The target is transcription-repair-coupling factor.

Target sequence: GPHMASALVMKKGQRLSRDALRTQLDSAGYRHVDQVMEHGEYATRGALLDLFPMGSELPYRLDFFDDEIDSLRVFDVDSQRTLEEVEAINLLP

Starting nanobody, numbered sequentially along the chain: QVQLVESGGGLVQAGGSLRLSCAASGFTSPIYKMAWYRQAPGKEREWVAAINVEDGETKYADSVKGRFTISRDNAKNTVYLQMNSLKPEDTAVYYCYVLSDIDYWGQGTQVTVSA

Backbone model:
């Protein structure tokens, strides 16, 4: 699928704090919600940040170790269940 | 309902060993990752060790590499942290962490290492 240039690429092992990511998402017009259901939303809890990137067909669950992305996984919006791991995702501006 | 029950904490002299256990129950979704975090007085909670349930890959904080070992018992759905060569700096409340449908945290178990 399409993605826009200058988007942030996020990948396993990358140093990026969850707070820094929240700031970027807020600036990009994402809505902070309790439970992610559609694109343009993100949610935080514990060590997780759930994100449905704009322009993506799939939502993602990011698990953080301190200031590092430990894993990125797809999740199912209907069940909220964590699914398979992916190597990287792109955020559109 | 999901429960995480930590045990095995206590008081030990520096150089000693402890083994922490976390019994996970009530999960209806797959477990993807199990981990230990710790929080010392006046400090932020920090990760210690993790095990990826799918492939068995383990990771450790630099401060505990070579001294701590994380392992898992699939039959009991239990994760362990073997802590050897303990130092006073390891004194903290240790929390069990499980990633499944969402993230789950235990209540914590105190570890105190005396000089």

All structures and binding effects described here are computed predictions, not experimental measurements.

The first design combines D101Q and D103G in the binder's CDR3 loop, and is predicted to leave the binder less able to bind the target. In the starting design, which serves as the baseline, D101 rests against target R81 and its backbone hydrogen-bonds to target R61, while D103 touches target L48 and forms a salt bridge with target R45. The variant cannot be placed reliably on the target. Removing acidic groups beside these arginines may be the cost, but the two edits cannot be judged separately. Neither is kept.

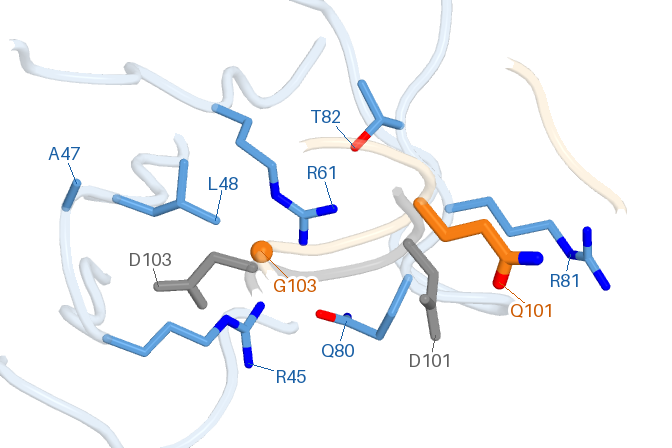
D101Q and D103G near target R45, L48, R61 and R81, with old side chains in gray, new ones in orange and target residues in blue. The close-ups each come from a single predicted structure, whose polar contacts are dashed; the text follows the consensus of the predictions, so the two can differ.

The S100K design, also edited in CDR3, is built from the same baseline and is predicted to be the weaker binder. S100 only grazes target T82, so lost contacts do not explain why the variant has no dependable binding position. An added positive charge may be unwelcome near the target's arginines. Serine stays.

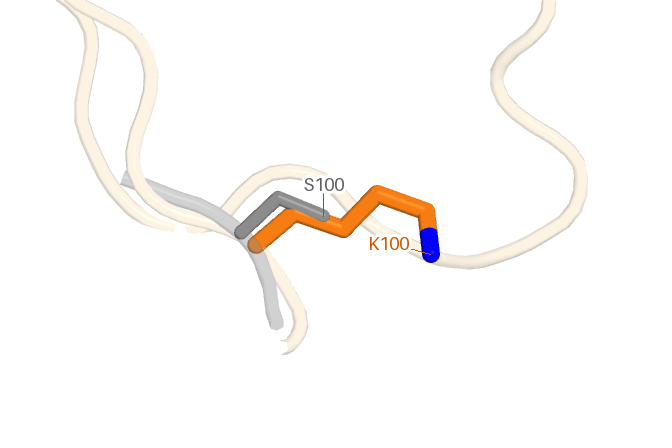
S100K, with no target residue near enough to be drawn.

Given Y32S in CDR1, predicted binding drops. The baseline tyrosine lies against target T82 and hydrogen-bonds to its backbone. Serine keeps a hydroxyl but probably lacks the reach and surface to do the same, and no convincing complex emerges. The edit is discarded.

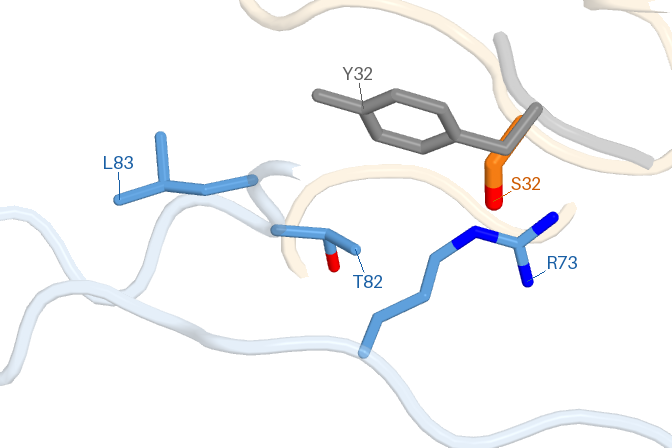
Y32S beside target R73, T82 and L83.

With L99Y in CDR3, the binder is expected to bind more tightly. Leucine contacts target L48 and D63; tyrosine keeps these neighbors and extends to target R61 and T82. Nearby, binder D101 gains a salt bridge with target R81. A broad ring with a polar tip seems well suited to this mixture of nonpolar and charged side chains. This design becomes the baseline.

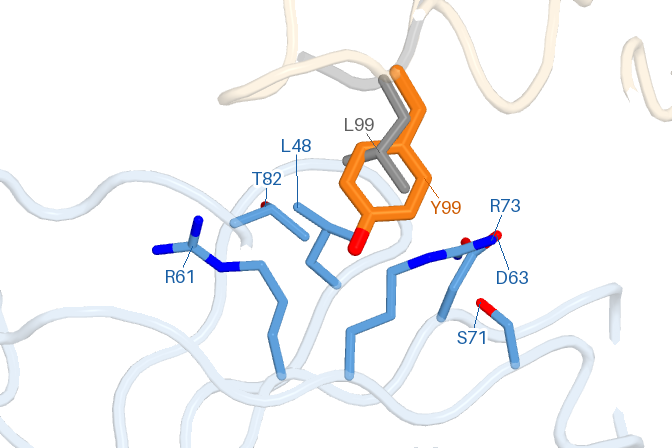
L99Y among target L48, R61, D63 and T82.

Pairing K59R in CDR2 with D103E in CDR3 is predicted to leave the binder far better able to bind. K59 lies against target F65 and forms salt bridges with target E68 and D70, and arginine retains the F65 and E68 contacts. At binder position 103, the longer glutamate stays against target L48 but trades the salt bridge to target R45 for hydrogen bonds to the backbone of target G46 and A47. Binder K33 also comes into contact with target F65. Glutamate's extra reach may help, although neither edit is tested alone. Both enter the baseline.

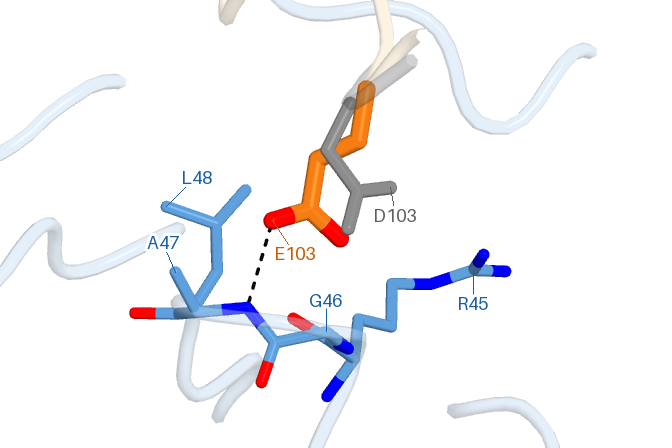
D103E beside target R45, G46, A47 and L48.

Built from this new baseline, the Y99R design is computed to be a much weaker binder. It gives up the ring that fits against target L48, R61, D63 and T82, and finds no reliable placement. Arginine could in principle pair with target D63, but it would also bring positive charge close to target R61. Tyrosine is retained.

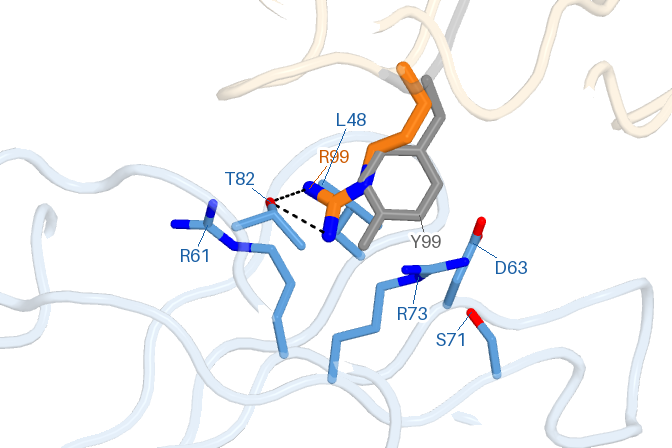
Y99R among target L48, R61, D63 and T82.

Modelled binding, given D101N, falls. Asparagine preserves the backbone hydrogen bonds with target T82 but loses the salt bridge to target R81. Because aspartate and asparagine are nearly the same shape, the comparison points to the negative charge as the useful feature. The baseline keeps D101.

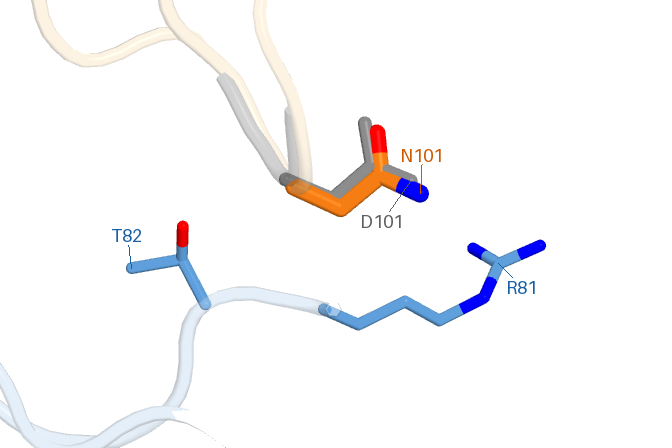
D101N beside target R81 and T82.

With R59S and Y99R together, the binder is predicted to bind far less tightly. The edits remove both the arginine that meets target F65 and E68 and the ring that spans target L48, R61, D63 and T82, leaving no trustworthy complex. Y99R already causes a large predicted loss alone, so this design says little about serine at binder position 59. Neither edit goes forward.

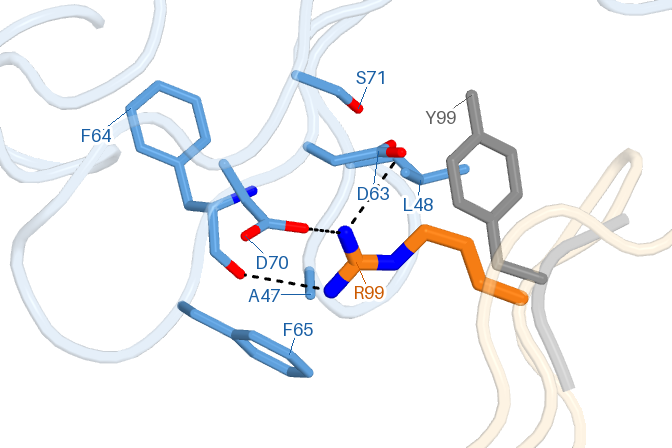
Y99R, with target L48, D63, F65 and D70 among the residues drawn.

The CDR3 edits Y97F and S100E are expected to leave the binder much less able to bind. In the baseline, Y97 sits against target A47 and S100 only brushes target T82; the variant's placement is uncertain. One edit removes a hydroxyl and the other adds bulk and charge, but the sparse contacts do not reveal which matters. The baseline is unchanged.

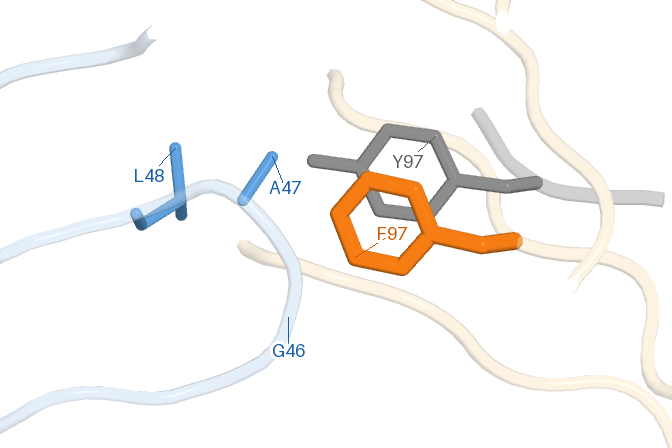
Y97F beside target G46, A47 and L48.

The Y99K design, made from the baseline, is by prediction a far weaker binder. As with arginine, a flexible, positive side chain replaces the ring against target L48, R61, D63 and T82, and no clear binding position results. Tyrosine outperforms leucine while both basic residues fare badly, which suggests that this site favors uncharged bulk. Y99 stays.

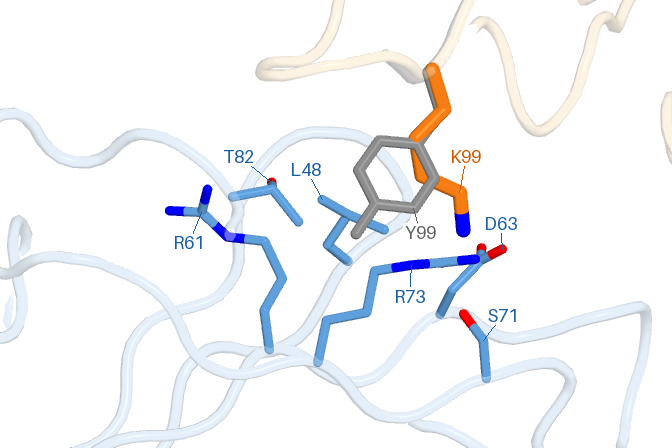
Y99K laid onto the baseline's pose, among target L48, R61, D63 and T82.

Given D101E, computed binding stays about level. Glutamate maintains the salt bridge to target R81 and the backbone hydrogen bonds with target T82, and adds some packing against R81 with no evident benefit. Read alongside D101N, this suggests that charge matters more here than length. The baseline retains aspartate.

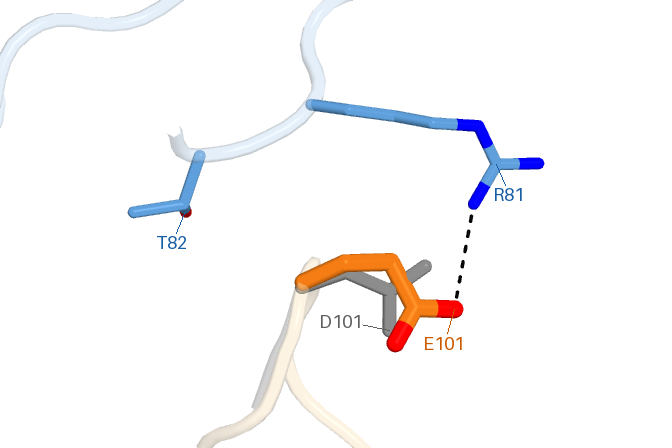
D101E beside target R81 and T82.

With K33Y in CDR1, the binder is expected to bind much less tightly. Lysine forms salt bridges with target D63 and D70, hydrogen-bonds to the backbone of target F64 and lies against target F65. The tyrosine variant cannot be positioned with confidence. Its large, neutral ring cannot make those salt bridges and may be too bulky for the site. The edit is dropped.

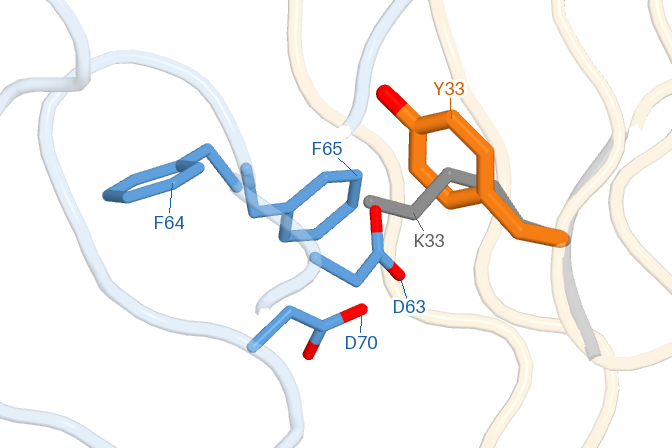
K33Y laid onto the baseline's pose, near target D63, F64, F65 and D70.

The Y32Q edit is predicted to leave the binder far less able to bind. Tyrosine now rests against target R73 and T82, whereas glutamine offers only a hydrogen bond to R73. Elsewhere, binder Y97 loses contact with target A47, and binder Y99 with target R61. Together with Y32S, this suggests that a polar group cannot replace the ring, which may also help seat neighboring residues. Y32 remains.

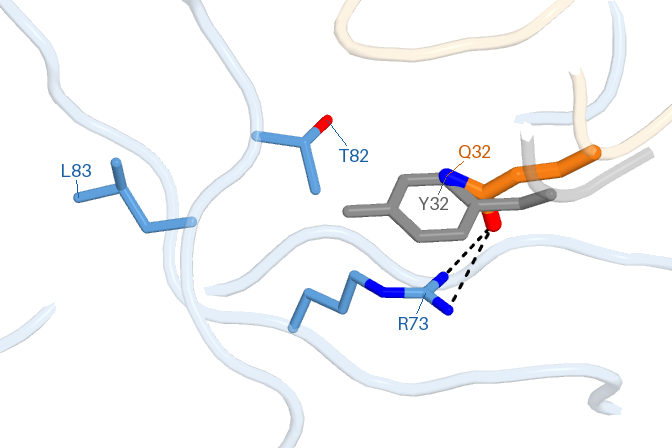
Y32Q beside target R73, T82 and L83.

The E103Q design comes from the same baseline and is modelled as a much weaker binder. Its contacts change little: glutamine still touches target G46 and L48 and hydrogen-bonds to the backbone of target A47, while the bond to the G46 backbone shifts to that of target R45. This hardly explains so large a loss. Negative charge may matter near target R45 even without a direct salt bridge. Glutamate is kept.

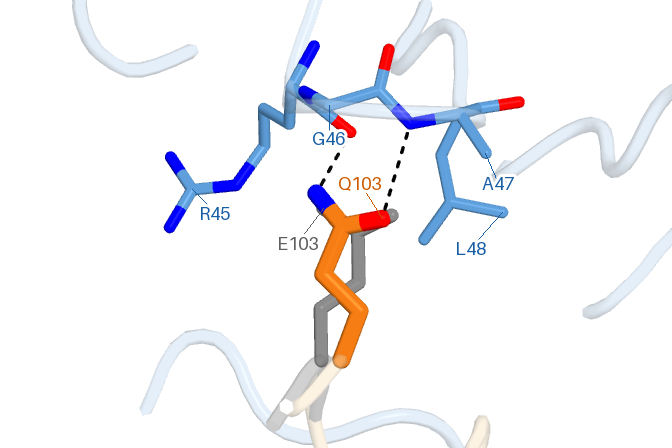
E103Q beside target R45, G46, A47 and L48.

Predicted binding, given K33R, holds roughly steady. Arginine reproduces lysine's salt bridges with target D63 and D70 and its contacts with target F64 and F65. Small shifts elsewhere seem to balance out: binder Y99 trades packing for a hydrogen bond at target T82, binder E103 meets target R45, and binder Y97 leaves target A47. Either basic residue appears to fit, and the baseline stands.

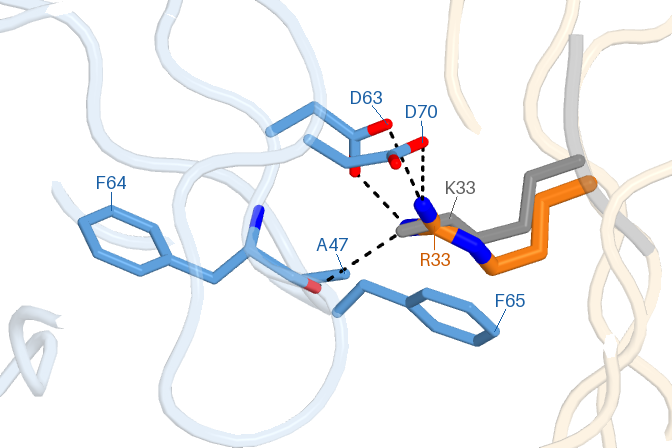
K33R near target D63, F64, F65 and D70.

With R59I, the binder is computed to bind about as tightly. Isoleucine still lies against target F65, but the salt bridge to target E68 disappears, as does the one between binder K33 and target D70. Nonpolar contact with the phenylalanine ring may therefore matter more than charge at this position. The edit is not carried forward.

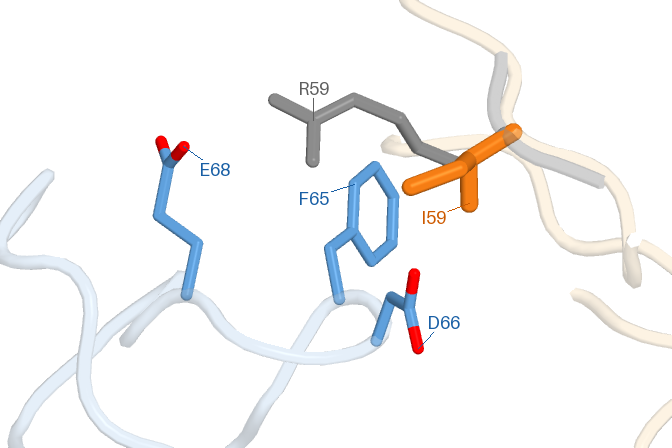
R59I beside target F65, D66 and E68.

The K33H edit is predicted to leave the binder better able to bind. Histidine exchanges lysine's salt bridges and its contacts with target F64 and F65 for a hydrogen bond to target D63, so the local contacts alone do not explain the gain. Around it, binder framework residue Y37 now meets target G46 and hydrogen-bonds to the backbone of target A47, binder R59 reaches target D66, and binder E54 no longer sits near the like charge of target E85. Against this, binder Y99 loses packing at target T82 and binder E103 loses its bond to target G46. A compact polar ring, unlike the larger tyrosine, may let the whole interface settle more favorably. This design becomes the baseline.

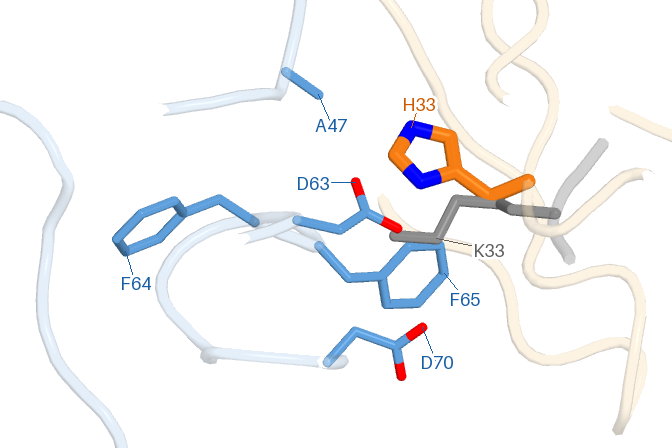
K33H near target A47, D63, F65 and D70.

Built from that baseline, the D101Y design is expected to be the weaker binder. Its backbone still hydrogen-bonds with target R61 and T82, but the ring merely rests against target R81, where aspartate forms a salt bridge. As with asparagine, a neutral side chain seems a poor substitute for an acid. D101 is retained.

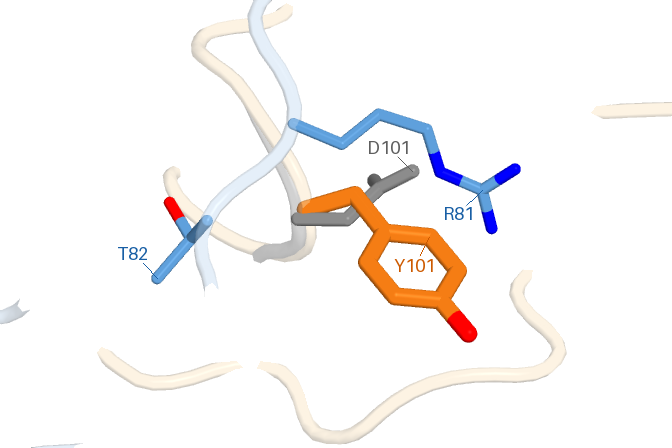
D101Y beside target R81 and T82.

Given D101Y and E103Y together, predicted binding drops sharply. In the baseline, D101 forms a salt bridge with target R81, and E103 now forms one with target R45. Tyrosines can supply neither, and the variant has no credible placement. The loss exceeds that of D101Y alone, implying a further cost from E103Y. Neither edit is kept.

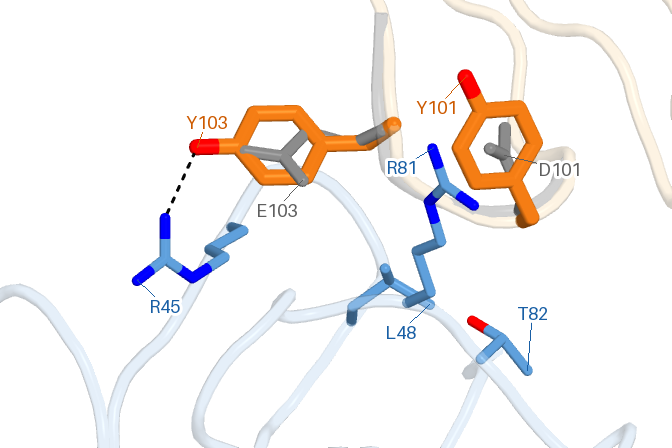
D101Y and E103Y near target R45, L48, R81 and T82.

The best design overall carries K33H, K59R, L99Y and D103E. It is predicted to bind far better than the starting nanobody, and its interface is modelled with confidence.

Final sequence: QVQLVESGGGLVQAGGSLRLSCAASGFTSPIYHMAWYRQAPGKEREWVAAINVEDGETRYADSVKGRFTISRDNAKNTVYLQMNSLKPEDTAVYYCYVYSDIEYWGQGTQVTVSA

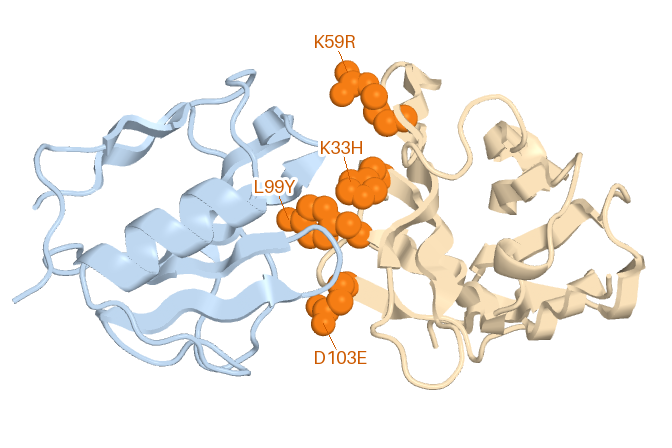
The whole final complex, with the target in pale blue, the binder in pale orange and the side chains that differ from the start as orange spheres.

Against this target, the predictions favor a binder that combines aromatic packing with well-placed acids. Tyrosine is the preferred residue among those tried at binder position 99, where it covers target L48, R61 and D63, and at position 32, where it lies against target R73. In CDR3, position 101 is best left acidic to pair with target R81, with aspartate and glutamate serving about equally. Position 103 favors glutamate beside target R45 and the adjoining loop.

At binder position 33, facing target D63, the predictions favor compact histidine over lysine or arginine, even though it makes fewer direct contacts. Position 59 accepts either arginine or isoleucine, each able to lie against target F65. Binder Y37 and Y97 add contacts with target G46 and A47, though neither is tested by itself.

The predictions argue against basic residues at binder position 99, lysine at 100, neutral replacements for the acids at 101 and 103, smaller polar residues in place of the ring at 32, and tyrosine at 33.